# A minibinder against a UspA-family universal stress protein

A tryptophan on one of the target's helices marks this site, together with a nearby run of valines and threonine in a β-strand. The target was a nucleotide-binding universal stress protein of the UspA family from Actinacidiphila alni, possibly a single domain of it.

Target sequence: MSEDSTAGPIVVGISGSRSSQAALRWAAELASAARVPLIVVHAWQPSGALRAPYAPAAGVPTEEDDLRAARLVLDTALRTAGTADLHIEVRPVLVRGRPVPTLLRYAPAAELLALGRRTVPDDGDPRLGPVARDCLTKAGCPVVTVPAAVVRIPPAPTPPKRRPVVAGR

Starting binder, 75 residues: MSNEEIFRLLREARKLGVRVLSIEFYYGEPLLVIYFNEDDPDNPPQLKIPLSDDSEESYEDQLEFMREFIEARRR

All structures and outcomes here were computational predictions, not experimental measurements. Each design added binder mutations to the running best, initially the starting binder, and was compared with it.

## The first helix and its neighboring strands

Design 1 combined F7L, R19A and E38P. Binder Phe7 had rested against target Ala7, Ile10, Leu30, Ala34 and Glu111. Binder Arg19 had hydrogen-bonded to the backbone of target Leu136, Ala139 and Val143, while Glu38 had no stable contact. The design ranked far lower and gave no reliable pose. Leucine may have underfilled the largely hydrophobic Phe7 site, though no mutation was isolated.

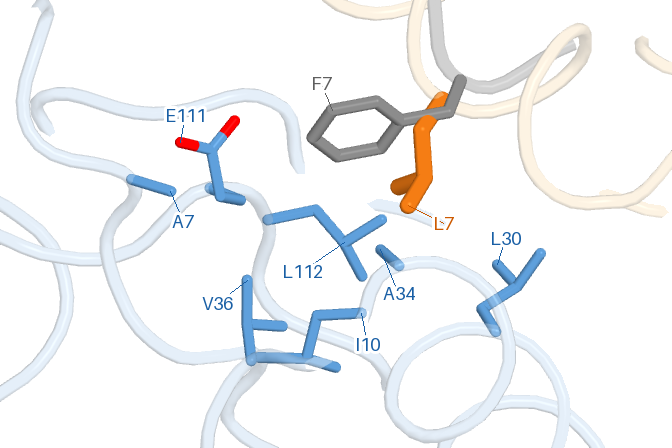
F7L near target Ile10, Leu30, Ala34 and Glu111, with the old side chain gray, the new one orange and target residues blue. Throughout, dashed lines are the polar contacts of just the one model drawn; the text counts only contacts that most of the models share.

Design 2 carried E24D, Y26F, K48R and E57A, at positions that had only grazed target Arg117, Arg162, Val165 and Pro164, respectively. Predicted affinity was essentially unchanged, so the starting binder was kept. In a shifted pose, binder Phe26 met target Pro159 and binder Arg48 formed a backbone hydrogen bond with target Val165. These contacts along the target's tail apparently added little overall.

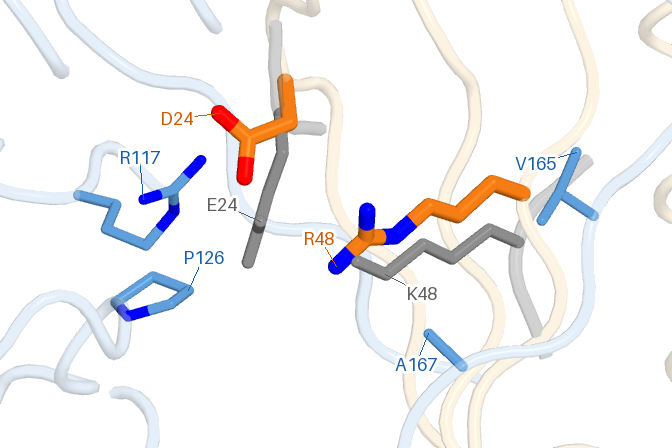
K48R and E24D with target Arg117, Pro126, Val165 and Ala167.

In design 3, the mutations were L10R, R14E and Y26E. Binder Leu10 had leaned on target Trp26, and Tyr26 had brushed target Arg162. Binder Arg14 had hydrogen-bonded to the backbone of target Ala110 and Gly140 while lying against Cys141 and Pro142. The predicted effect was strongly negative, and the binder could not be placed reliably. Plausibly, a charge suited the tryptophan patch poorly, and glutamate could not replace arginine as a donor to backbone carbonyls.

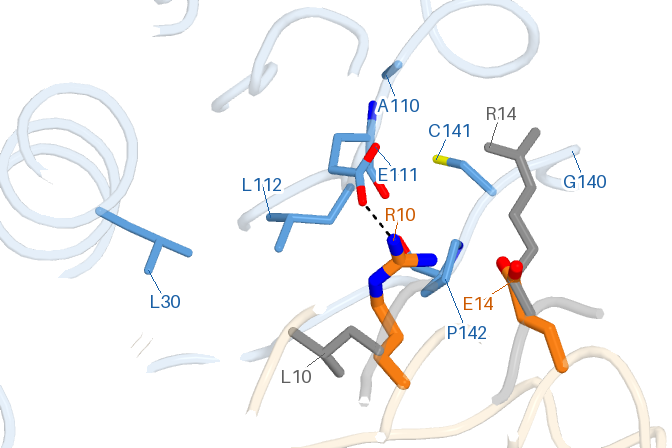
R14E and L10R with target Leu30, Ala110, Gly140 and Pro142.

Design 4 brought together R11A, Y27F, P30I and I49V. Only binder Arg11 had held steady contacts, touching target Ala7 and forming a salt bridge with Glu111. The design was predicted to bind much worse, with no dependable pose. The missing salt bridge was one candidate cause, but changes away from the interface could also have disturbed the binder's fold.

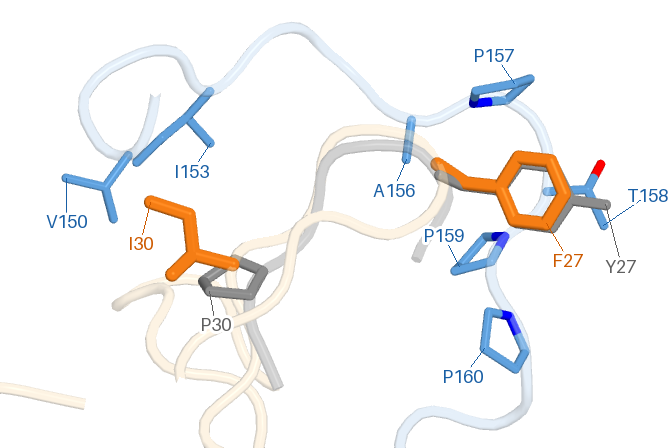
Y27F and P30I with target Val150, Ile153, Ala156 and Pro157.

## The paired strands and flanking helix contacts

Design 5 introduced L21F, K48R and F69L. Binder Leu21 had paired its backbone with target Val143 and Thr145 and nestled against Val144. Binder Lys48 had skimmed target Val165, and Phe69 had touched target Ala167. The design ranked lower. Phe21 kept the pairing and reached target Pro142, Arg48 bonded to the backbone of target Gly124, and Leu69 lost contact. The pose shifted, gaining some polar contacts but breaking the bond from binder Ile23 to target Arg117. The bulkier ring may have displaced the strand.

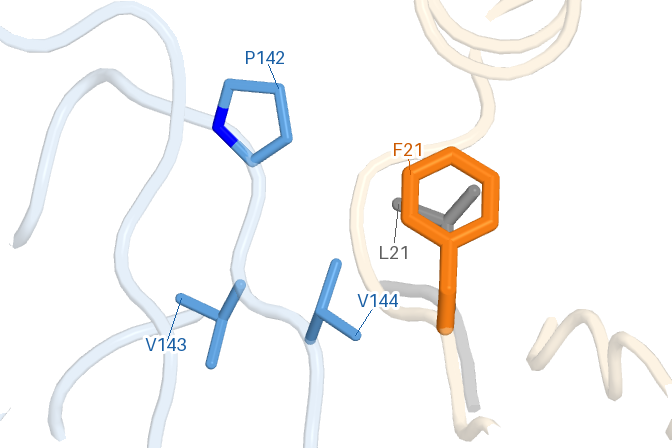
L21F beside target Pro142, Val143 and Val144.

Design 6 comprised E4S, L10E, R14E and E38N. Binder Leu10 had contacted target Trp26 and Arg14 the backbone of target Ala110 and Gly140, whereas Glu4 had merely grazed target Ala33 and Glu38 had no steady partner. Predicted affinity was far lower, and no trustworthy pose emerged. As in design 3, position 10 became charged and position 14 acidic, implicating the pair without separating them.

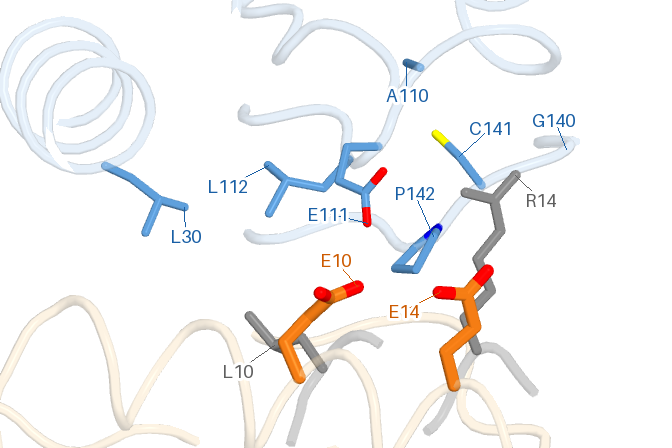
R14E and L10E with target Leu30, Ala110, Glu111 and Gly140.

Design 7 paired I6R with E57A. Binder Ile6 had sat against target Leu30, and Glu57 had faintly touched target Pro164. The pair was predicted to impair binding. Arg6 only brushed Leu30, and Ala57 had no stable contact. Since E57A had also appeared in the neutral design 2, the weakened hydrophobic packing at position 6 was the likelier cause.

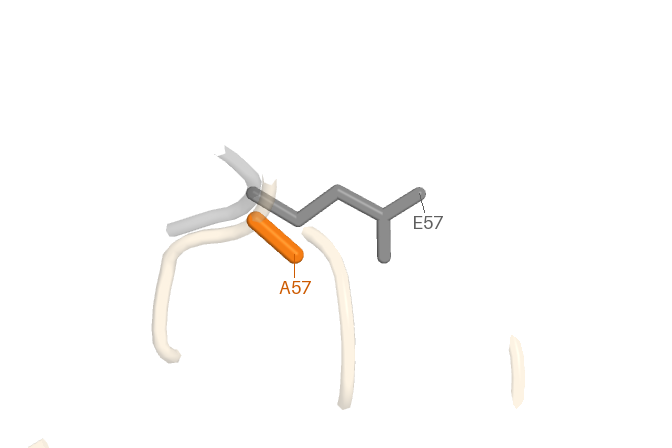
E57A, with the old binder laid onto the new pose and no target residue close enough to draw.

R11K and R19I made up design 8. Binder Arg11 had formed the salt bridge with target Glu111, and Arg19 had bonded to the backbone of target Leu136, Ala139 and Val143. The predicted effect was negative. In a shifted pose, Lys11 touched Glu111 without the bridge. Ile19 kept the Val143 pairing but traded its other bonds for packing on target Cys141 and Pro142. Either mutation, or the shift itself, could have been responsible.

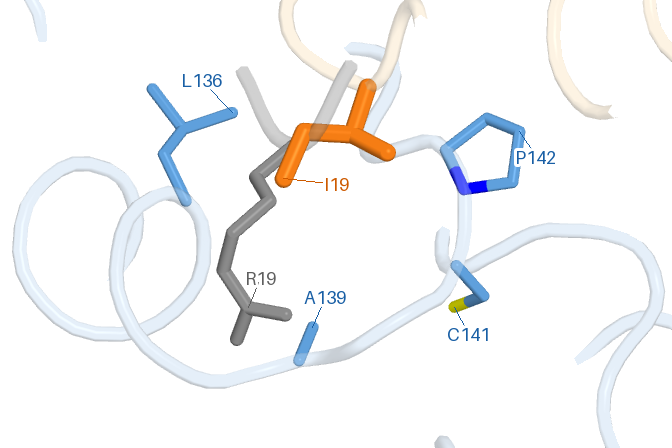
R19I with target Leu136, Ala139, Cys141 and Pro142.

Design 9 contained R19S, L21N and Y26R. Binder Arg19 and Leu21 had both paired with the target strand, with Leu21 also covering target Val144; Tyr26 had lightly met target Arg162. The design was predicted to bind worse, and its pose was uncertain. Asparagine would cover a valine poorly and is less inclined to form a strand, which may have loosened the pairing.

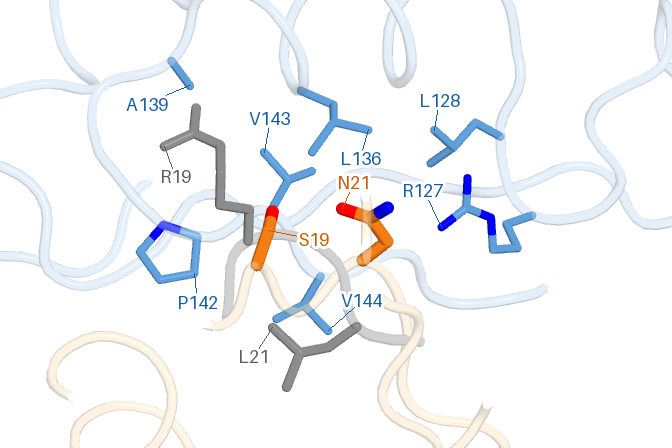
L21N and R19S, laid onto the earlier pose, with target Leu136, Ala139, Val143 and Val144.

## Along the binder's first strand

Design 10 joined V20T to P45M. Binder Val20 had touched target Leu136, and Pro45 had no stable contact. The design ranked higher and became the running best, carrying both mutations forward. The pose shifted, with Thr20 still on Leu136 and Met45 just reaching target Val165. Threonine preserves valine's branched shape, and removing proline may have relaxed the binder's third strand, but the contacts did not clearly explain the gain.

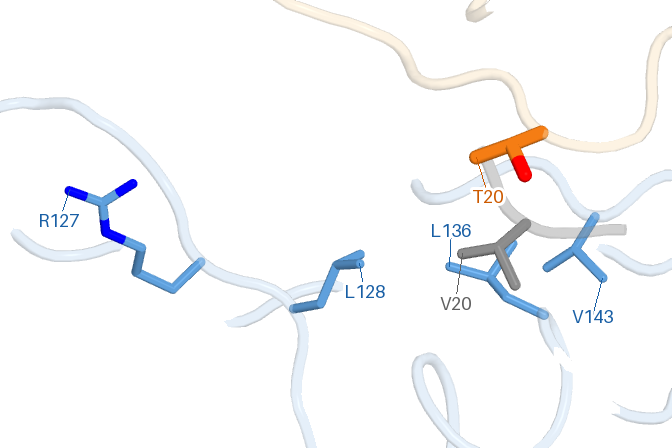
V20T with target Arg127, Leu128, Leu136 and Val143.

Design 11 added R19W, M45F and Q46Y. Binder Arg19 had bonded to the backbone of target Ala139 and Val143, while Met45 and Gln46 had skimmed the target's tail around Val165. Together the mutations were predicted to impair binding severely, leaving no reliable pose. The large aromatic rings may have been hard to accommodate, although none was tested alone.

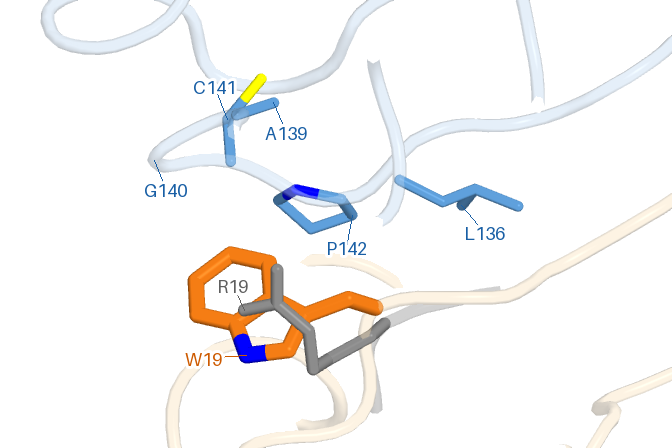
R19W with target Leu136, Ala139, Gly140 and Pro142.

Design 12 consisted of E4L, R19V, I23N and Q46F. Binder Ile23 had packed against target Trp26, Val144, Val146 and Pro147, its backbone bonding to Arg117 and Thr145. Binder Arg19 had bonded to target Ala139 and Val143; Glu4 and Gln46 had made only glancing contacts. The design ranked far lower, without a credible pose. A polar amide in the hydrophobic site of Ile23 was the leading suspect.

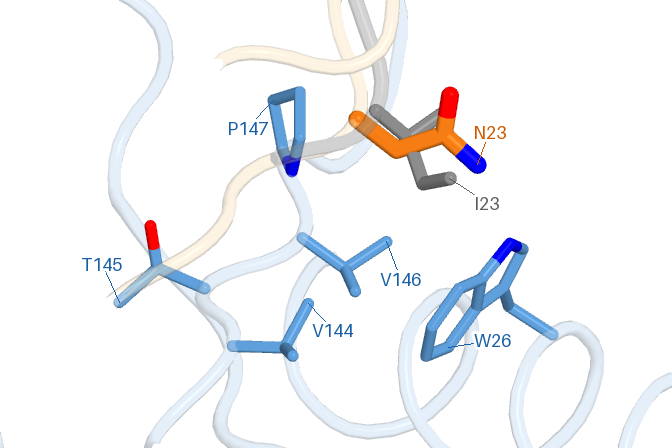
I23N with target Trp26, Val144, Val146 and Pro147.

In design 13, R14W came with S22K, E24I and F65Q. Binder Arg14 had bonded to the backbone of target Ala110 and Gly140, Ser22 and Glu24 had both grazed target Arg117, and Phe65 had no steady contact. Predicted affinity was much lower. The pose moved, and Trp14 lay against target Gly140, Cys141 and Pro142 without those hydrogen bonds, while Lys22 met target Pro126. Packing alone probably could not replace the arginine's bonds, though F65Q might also have destabilized the binder.

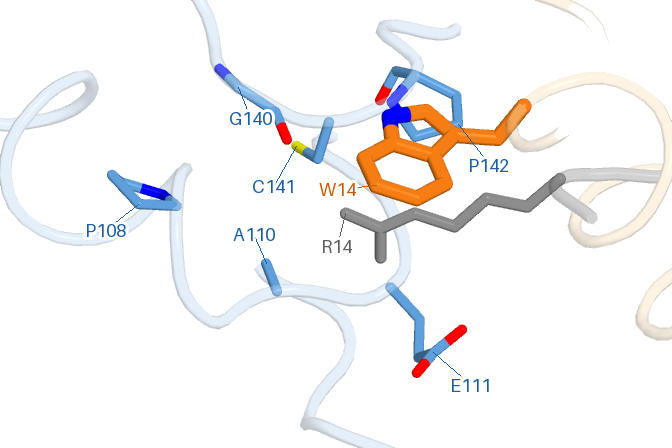
R14W with target Ala110, Gly140, Cys141 and Pro142.

Design 14 placed methionines through V18M and T20M. Binder Val18 had brushed target Pro142, and Thr20 had touched target Leu136. The predicted effect was negative. Met20 kept Leu136, but Met18 lost contact and the pose shifted. Target Val143 gained a backbone bond with binder Ile23 and lost the one with Arg19, while binder Ile6 left target Leu30. Replacing branched side chains with flexible ones may have let the strand slip.

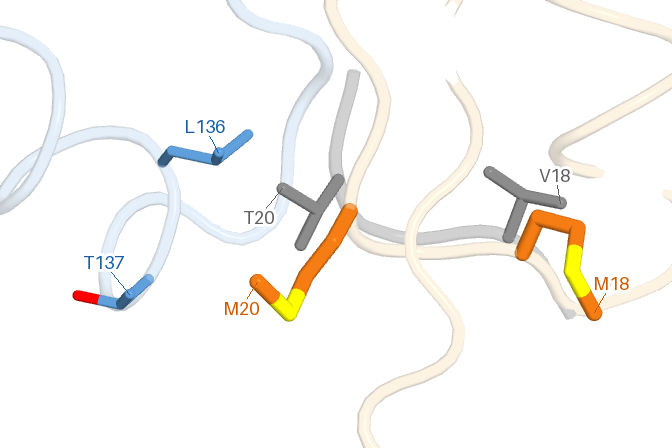
T20M and V18M near target Leu136 and Thr137, with the old binder laid onto the new pose.

## Around target Trp26, Glu111 and Arg117

Design 15 combined L10I, R19N, E24D and F25Y. Binder Leu10 had rested on target Trp26, and Arg19 had bonded to target Ala139 and Val143. Binder Glu24 had grazed target Arg117 and Pro126, and Phe25 had lain on target Pro147. The set was predicted to improve binding and became the running best. Ile10 reached target Leu112 as well as Trp26, Asn19 kept the Val143 pairing, and Tyr25 stayed on Pro147. Binder Gln46 and Leu47 also engaged the target's tail. Fuller hydrophobic packing at position 10 may have helped, but credit could not be assigned.

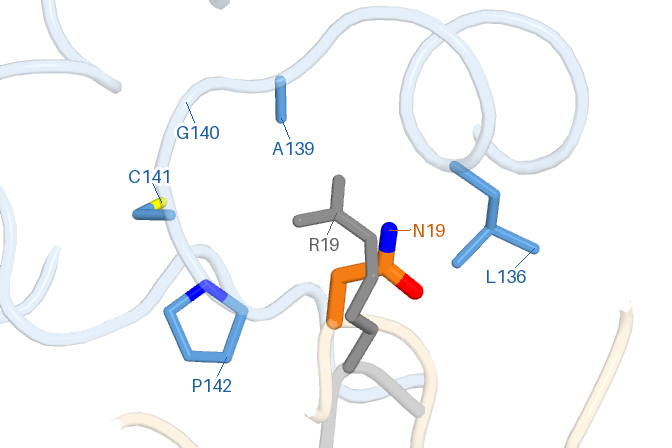
R19N with target Leu136, Ala139, Cys141 and Pro142.

Design 16 applied R11A, N19R and S22Q. Binder Arg11 had touched target Ala7 and bridged to Glu111, Asn19 had paired with target Val143, and Ser22 had rested on target Thr145. The design was predicted to bind better, and all its mutations were kept. Ala11 had no stable contact, the restored Arg19 retained the backbone pairing, and Gln22 lay against target Arg117. Binder Phe7 gained target Val36, while the Gln46 and Leu47 tail contacts disappeared. The salt bridge was evidently dispensable here, so R11A alone seemed a weak explanation for design 4.

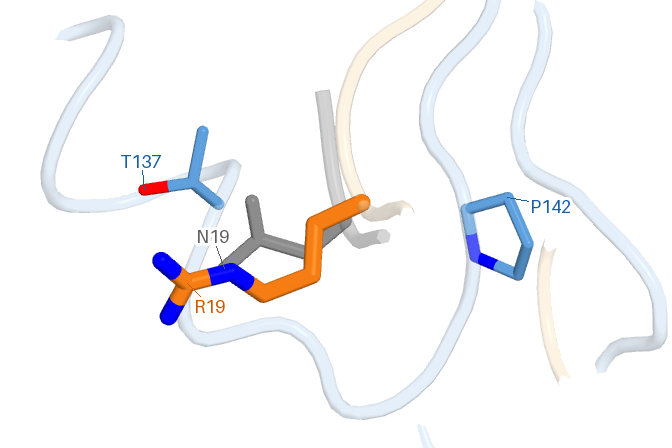
N19R near target Thr137 and Pro142.

## The whole interface

Design 16 was the overall best and ranked far higher than the start, with a confidently modeled interface. It differed from the start by L10I, R11A, V20T, S22Q, E24D, F25Y and P45M.

Final binder: MSNEEIFRLIAEARKLGVRTLQIDYYYGEPLLVIYFNEDDPDNPMQLKIPLSDDSEESYEDQLEFMREFIEARRR

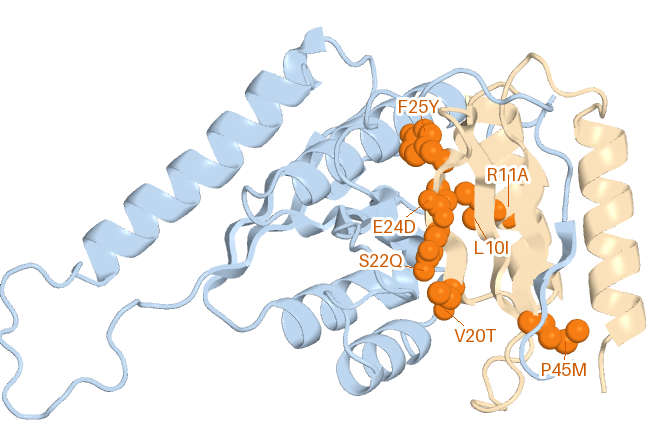
The final complex, with the target pale blue, the binder pale orange and side chains that differ from the start as orange spheres.

The predictions favored a binder strand whose backbone paired with target Val143 and Thr145 through positions 19, 21 and 23. Leucine at 21 and isoleucine at 23 covered target Val144, with Ile23 also reaching Trp26. Position 19 accepted arginine or asparagine, threonine suited 20, and an aromatic ring at 25 lay on target Pro147.

On the binder's helix, they favored hydrophobic Ile6, Phe7 and Ile10 over the patch around target Trp26 and Leu30, with Arg14 bonding to the backbone of target Ala110 and Gly140. Position 11 needed no salt bridge in the final design, and contacts with the target's tail varied without tracking rank.

Although mutations always came in groups, the predictions argued against charges at binder positions 6 and 10, a smaller side chain at 7, replacing Arg14, asparagine at 21 or 23, and added bulk at 20 or 21.